Design review of an antibody Fv against a DUF3024 protein

The target was a DUF3024 domain-containing protein from Actinomycetes.

Target sequence: MGGVLLPETDLRRIAAYCGEKWPVRFADEVRAEHHVRGRHVTICETRAPWDGEGDWTHQPLAQLRYVPEERRWTLHWPDRNSRWHEYREGTVFSGSAAELLAEIDEDPTSIFWG

Starting Fv, numbered sequentially along each chain: VH: EVKLEESGGGLVQPGGSMKLSCAASGFNIGSVFIDWVRQSPEKGLEWVAEIAPESDGSAIHYAESVKGRFTVSRDDSKSSVYLQMNSLRAEDTGIYYCSGMNMIYWGQGTLVTVSA VL: QVVLTQSPGIMSASPGEKVTITCSASSSISVSYWFQQKPGTSPKLWIYSTSNLHSGVPARFRGSGSGTSYSLTISRMEAEDAATYYCQQRYDYPLTFGGGTKLEIK

Computed backbone of the complex, before any changes:
Amino acid sequence: MGGVLLPETDLRRIAAYCGEKWPVRFADEVRAEHHVRGRHVTICETRAPWDGEGDWTHQPLAQLRYVPEERRWTLHWPDRNSRWHEYREGTVFSGSAAELLAEIDEDPTSIFWG
Amino acid sequence: EVKLEESGGGLVQPGGSMKLSCAASGFNIGSVFIDWVRQSPEKGLEWVAEIAPESDGSAIHYAESVKGRFTVSRDDSKSSVYLQMNSLRAEDTGIYYCSGMNMIYWGQGTLVTVSA
Amino acid sequence: QVVLTQSPGIMSASPGEKVTITCSASSSISVSYWFQQKPGTSPKLWIYSTSNLHSGVPARFRGSGSGTSYSLTISRMEAEDAATYYCQQRYDYPLTFGGGTKLEIK
């Protein structure tokens, strides 16, 4: 499950995508984060609490899974029950991190950002 | 609102058993990793065990120090993860946390004291 | 097993001082994580994926590093930053934490 280093340049691309997703003026209301565990990188939307009390919300919306043998990523989406499914319905569903980030951002099926 | 709450800690003698519960609300407990982490003054934070999401086959991993003695399980209908601890030793004493959603959410912890 | 060694174990800083806490891994890891913990409370995720501040973390914090060498930096110490900081790796099982760095305010 672990023990495979992820490409540094791909991690930087994912971090940059998340950091640039929302204009800076909204940073106190909504952000995108990415979280690495083993070969999985999960992109999440976080939102400030409605009334200013409590913790920011955390909503996973996309997951990239690295395939080291092929040096490629696959893309996954969460259903309404937060179960992950392989994304196969869009224009691009496996490839480089850059290609998959572009697919997530374009969101042609509206399943990532909506 | 996402929340995790541990329960079931207390005082137990060496060689005894105890079952901890981690109740989740606000998310599907089977869709994330749930990790048990314990804390003591001597060792600080120590990862104990993990159950993976259903999408990863609900794989379970244990720290070597607890393997064979501790068992993790998940009950989706009760939105709970459990840590069954057997053959307890003094060095198992500590505060036990469950954490989830990329270790963003942590419960308040439950104290386990193993003492004669 | 990847062993994380934090340095220093304890340190003090006056308000406004720059603080640097280090975490050395026994073998390469992809990214590091940092947690802040205050007495009587659960750990809080502070820095994720080496250099990214978790939502709500003050901008004076910075994470950096690669390979086996990672650090947490506070550009200007504030009283509220007094806490224990733990680094963590999720590269390989078992997941491991550093031994912690207790940061005190002077």

All structures and binding effects described here were predicted by computation, and none was measured.

The first candidate, light Y48R in the framework, gave a predicted loss against the starting design, which remained the current lead. The tyrosine had rested against target E33, H34 and H35, whereas the arginine could not be placed with confidence. A flat aromatic ring probably suited this stretch better than a flexible charged chain, even with a glutamate nearby.

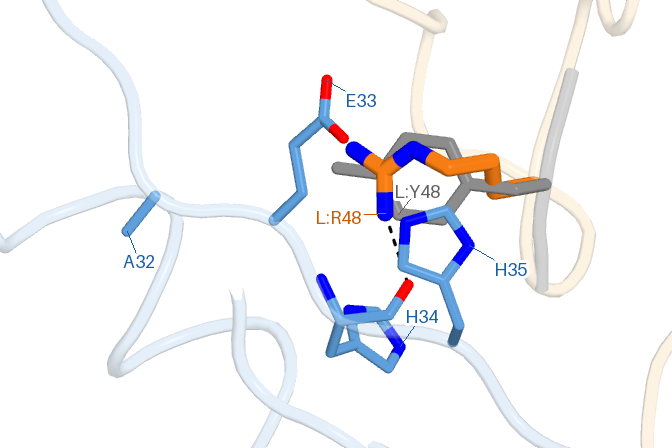
Light Y48R beside target E33, H34 and H35, with the old side chain in gray, the new one in orange and target residues in blue. Each close-up shows one of several predicted models, with close polar atoms joined by dashes; the discussion ignores those that don't recur across predictions.

Light S30N, in CDR-L1, produced a large predicted gain and became the current lead. Serine had hydrogen-bonded to the backbone of target L6. Asparagine kept that bond, added one to the backbone of target V4 and lay against L5 and L6. Elsewhere, heavy S55 met target W84, while heavy I104 lost contact with target H35 and light S49 lost a hydrogen bond to target H34. The longer amide side chain likely helped by reaching more of the target's N-terminal backbone.

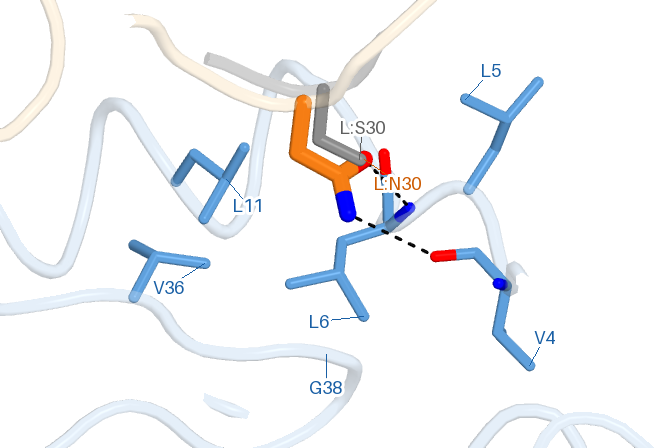
Light S30N with target V4, L5, L6 and L11.

Predicted affinity was higher with light R90Q, in CDR-L3, and this substitution was carried forward. The arginine had held its positive charge close to target R37. Glutamine preserved the packing against R37 and the main-chain hydrogen bond with target G38, so relief of charge repulsion was the likely benefit. Among other shifts, light N30 exchanged its bond to target V4 for a hydrogen bond to E8 and contact with L11, and heavy I104 returned to target H35.

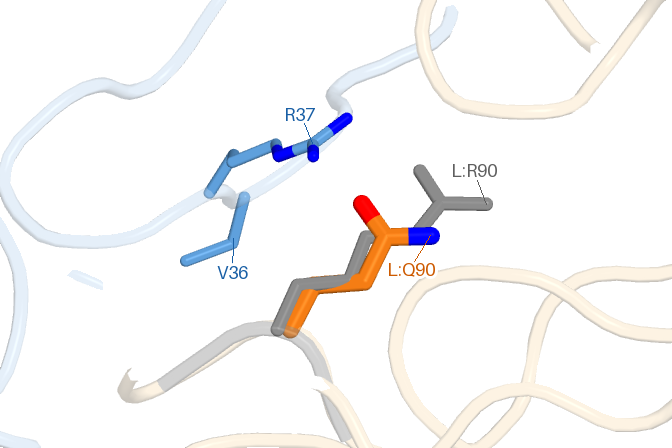
Light R90Q with target V36 and R37.

Light D92S, also in CDR-L3, was predicted to be severely damaging and was dropped. Aspartate had fitted against target G2 and G3 and hydrogen-bonded to the G3 backbone, but serine only grazed G3. Glycines offer little besides backbone, and serine was probably too short to engage it.

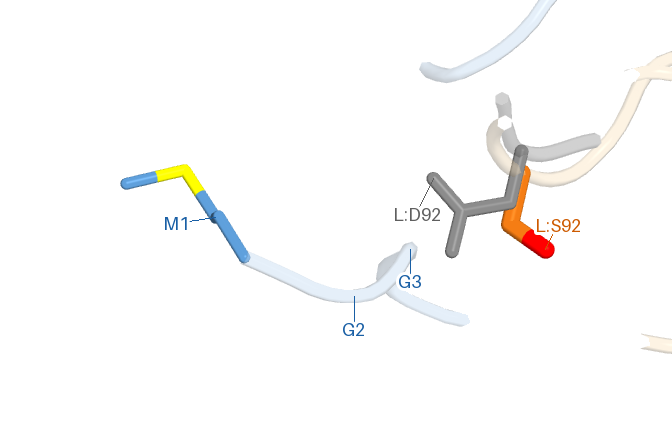
Light D92S with target M1, G2 and G3.

With heavy S55T, in CDR-H2, predicted affinity was lower than that of the current lead. Threonine retained the serine's contact with target W84 and added a hydrogen bond to target R65, so the contacts did not explain the loss. Serine stayed.

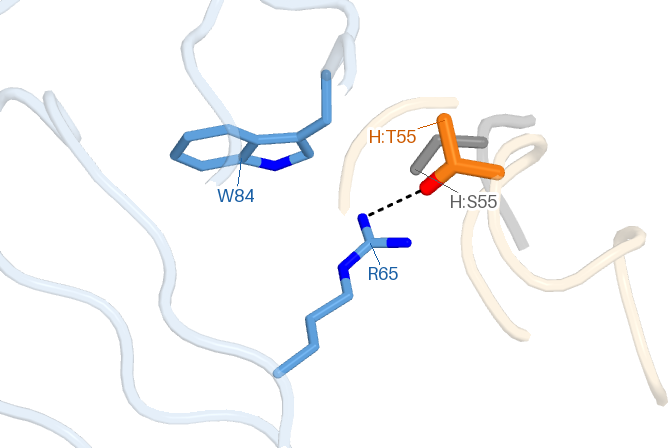
Heavy S55T with target R65 and W84.

Light D92L brought a large predicted loss and was set aside. Leucine made only glancing contact with target G2 and G3, and its side chain could not replace the aspartate's hydrogen bond. Light N30 also lost its bond to target E8. Taken with the serine result, this suggested that the position needed both reach and polarity, and possibly the negative charge itself.

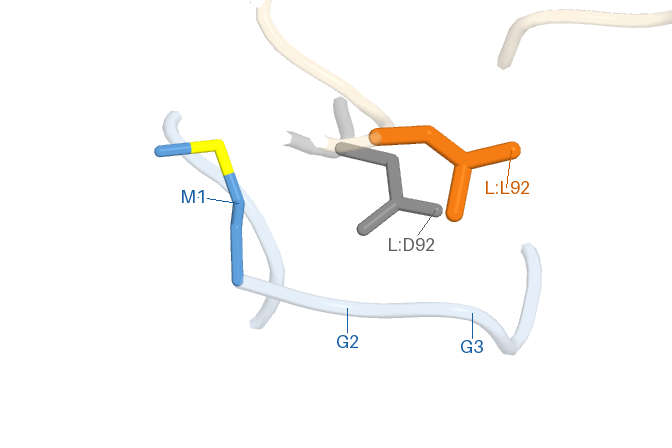
Light D92L with target M1, G2 and G3.

The next candidate carried heavy D35E, in CDR-H1, and its predicted affinity was far lower, so the current lead stood. Both acids formed a salt bridge with target R37. Elsewhere, light D92 lost its bond to the target G3 backbone, while heavy Y105 and light S55 gained hydrogen bonds to target H58 and E33, respectively. Fitting an extra methylene beside R37 may have displaced other parts of the interface, a cost that conserving the charge would not prevent.

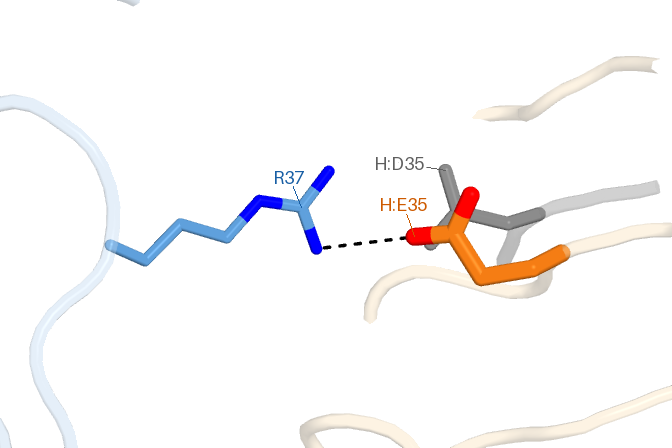
Heavy D35E with target R37.

Light N30R led to a large predicted loss and was not kept. Arginine preserved the bond to the target L6 backbone and formed a salt bridge with E8, but gave up the asparagine's packing against L5, L6 and L11. The changes spread, with light S28 leaving target L5 and heavy D56 losing a salt bridge to target R65. The new charge pair apparently could not make up for a disturbed fit.

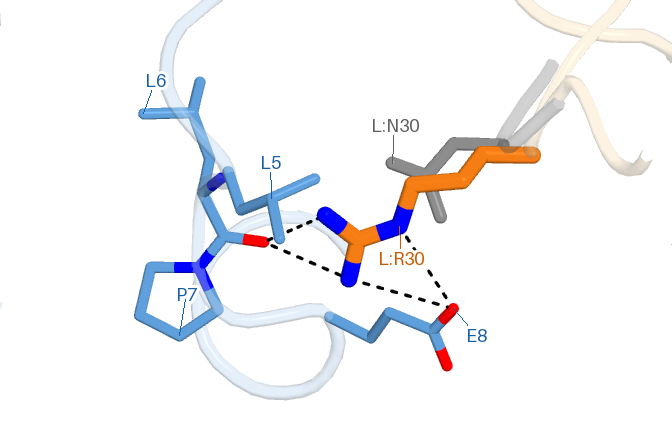
Light N30R with target L5, L6, P7 and E8, the old binder superimposed on the new pose.

Light S28Y in CDR-L1 and light L95F in CDR-L3, tried together, left predicted affinity about the same, and neither was adopted. Tyrosine lay against target L5 as serine had, and phenylalanine made fuller contact with target R37 than leucine had. Light N30 regained its bond to the target V4 backbone but lost its hold on E8 and L11. The substitutions could have been individually neutral or could have offset each other.

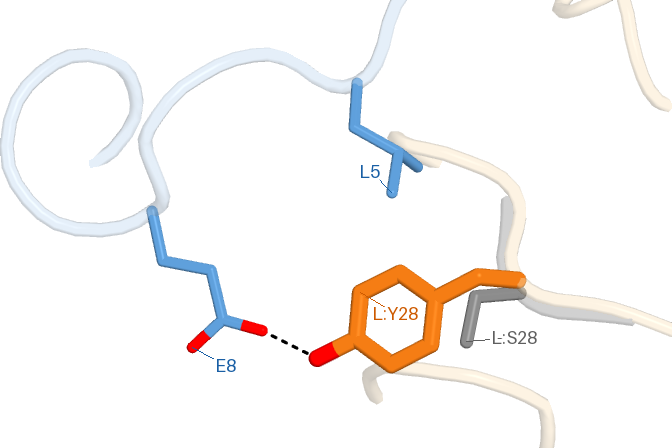
Light S28Y with target L5 and E8.

Heavy S58D in CDR-H2 and light Y93H in CDR-L3 jointly gave a predicted gain, and both entered the current lead. Histidine settled against target M1, which tyrosine had only brushed. Heavy position 58 had no consistent target contact as either serine or aspartate, although an added acid might have complemented the target's arginines from a distance. Neither substitution was tested alone, so the gain belonged to the pair.

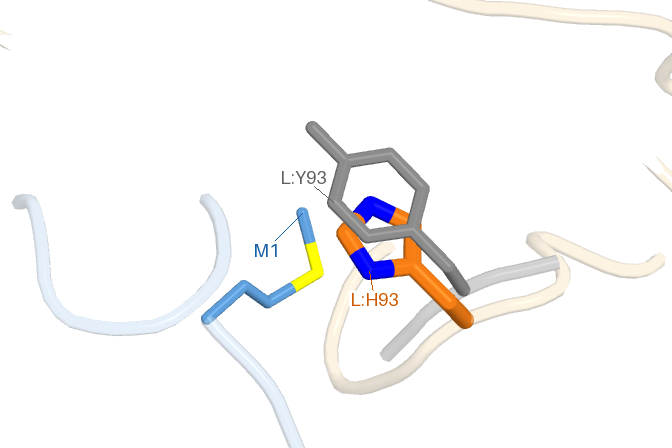
Light Y93H with target M1.

Heavy D56E, in CDR-H2, was predicted to be tolerated but offered no advantage, and aspartate was retained. Glutamate kept the hydrogen bond to target H40 and the salt bridge with R65, adding some packing against H40. This site seemed to have room for a longer acid, unlike heavy position 35.

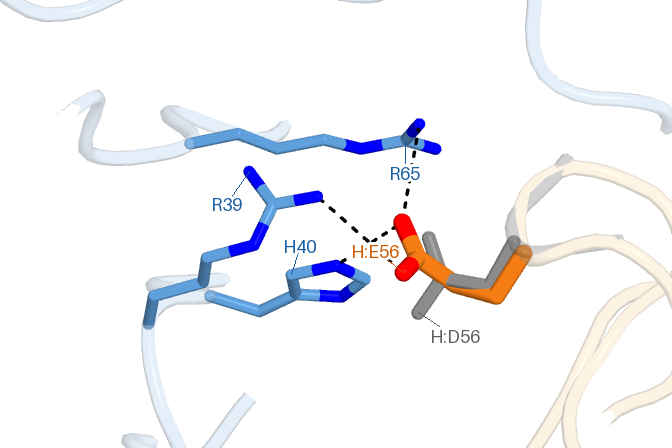
Heavy D56E with target R39, H40 and R65.

Light H93L made little difference to predicted affinity, so histidine stayed. Leucine gave up the contact with target M1 and found no stable replacement, and heavy F33 lost contact with target H40. The M1 contact therefore looked dispensable, which made it a doubtful explanation for the earlier paired gain.

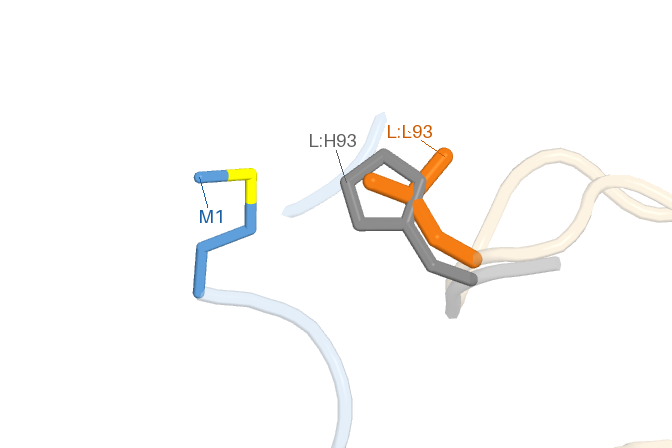
Light H93L with target M1.

Heavy Y105F, in CDR-H3, was predicted to be neutral and was not taken forward. Tyrosine had only skimmed target W56 and H58, while phenylalanine rested against H58. The hydroxyl appeared to contribute little in the current lead, and the closer ring contact brought no evident reward.

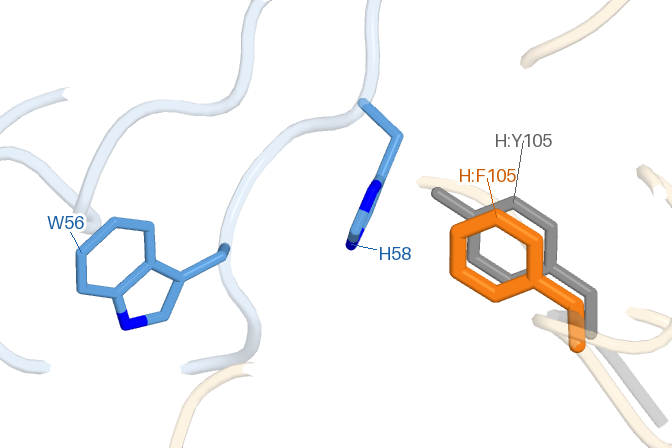
Heavy Y105F with target W56 and H58.

Light Q90E lowered predicted affinity, leaving glutamine in place. Glutamate showed the same packing against target R37 and the same main-chain bond with G38, so the contacts did not account for the result. It formed no salt bridge with R37, which was already paired with heavy D35 and E50, and another acid may have been unwelcome near those residues. Neutral glutamine was thus favored over both charged residues tried.

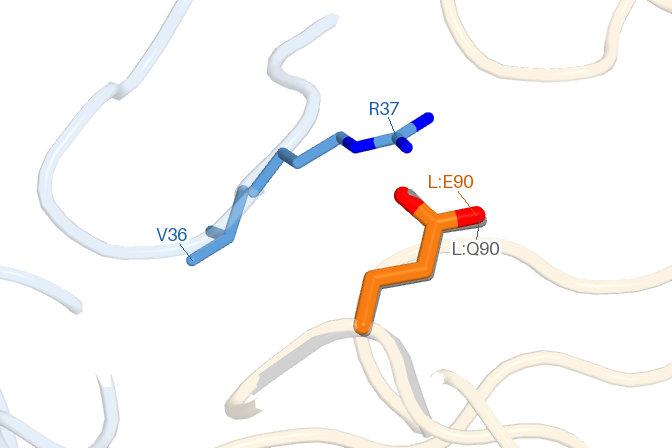
Light Q90E with target V36 and R37.

Light N30K was predicted to be strongly damaging and was rejected. Lysine formed a salt bridge with target E8 but lost the bond to the L6 backbone and the packing against L5, L6 and L11. Heavy N28 and S31 also lost hydrogen bonds to target N81 and W84, respectively. As with arginine, a long cationic side chain seemed to reach E8 at the expense of the close fit that asparagine provided.

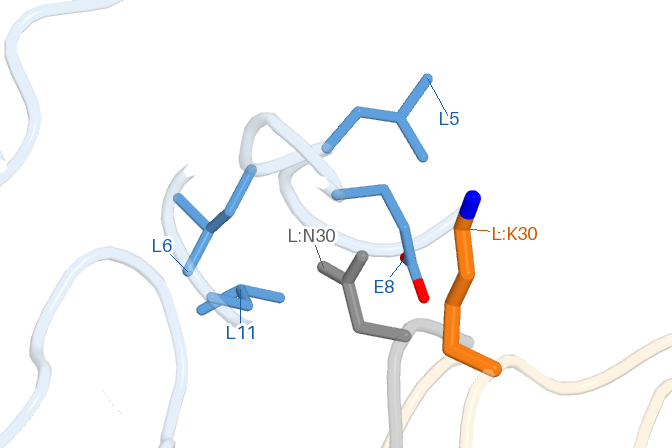
Light N30K with target L5, L6, E8 and L11.

With heavy N102Y, in CDR-H3, predicted affinity was essentially unchanged, and the current lead stood. Tyrosine maintained the asparagine's contact with target H35 and added packing and a hydrogen bond at T42. The contacts gave no clear reason why these additions brought no benefit.

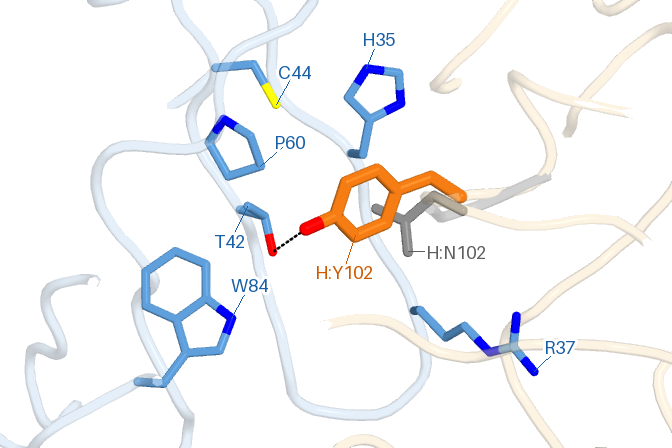
Heavy N102Y with target H35, R37, T42 and nearby residues.

The best design overall combined light S30N, R90Q and Y93H with heavy S58D. It showed a large predicted gain over the starting Fv, and its interface was modelled with confidence.

Final Fv: VH: EVKLEESGGGLVQPGGSMKLSCAASGFNIGSVFIDWVRQSPEKGLEWVAEIAPESDGDAIHYAESVKGRFTVSRDDSKSSVYLQMNSLRAEDTGIYYCSGMNMIYWGQGTLVTVSA VL: QVVLTQSPGIMSASPGEKVTITCSASSSINVSYWFQQKPGTSPKLWIYSTSNLHSGVPARFRGSGSGTSYSLTISRMEAEDAATYYCQQQYDHPLTFGGGTKLEIK

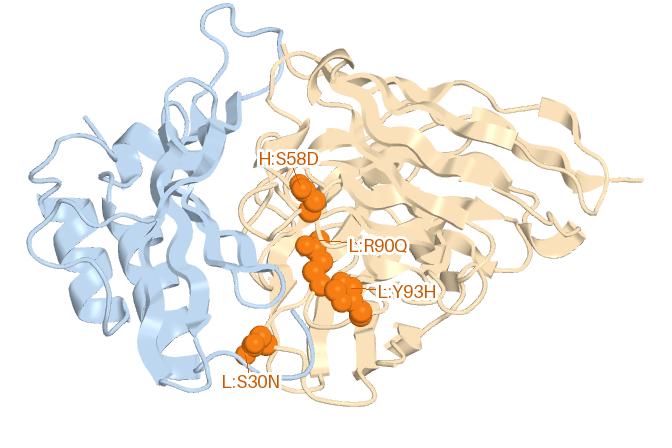
The whole final complex, with the target in pale blue, the binder in pale orange and side chains that differ from the start as orange spheres.

The predictions favored compact polar side chains along the target's N-terminal segment. Light position 30 did best with asparagine, which bonded to target E8 and the L6 backbone while fitting against the nearby leucines. Light position 92 did best with aspartate against target G2 and G3. Around target R37, the preferred arrangement was aspartate at heavy 35, alongside the unvaried heavy E50, with neutral glutamine at light 90. Tyrosine at light 48 suited target E33 to H35, and serine was preferred to threonine at heavy 55. Heavy D58 and light H93 were supported only as a pair.

There was more freedom at heavy 56, where either acid served target H40 and R65, and in the substitutions tried at heavy 102 and 105. The predictions argued against long cationic residues at light 30, serine or leucine at light 92, a longer acid at heavy 35, arginine at light 48 and either charge at light 90. On this target, they favored preserving side-chain fit and hydrogen bonds to the backbone over adding a salt bridge at their expense.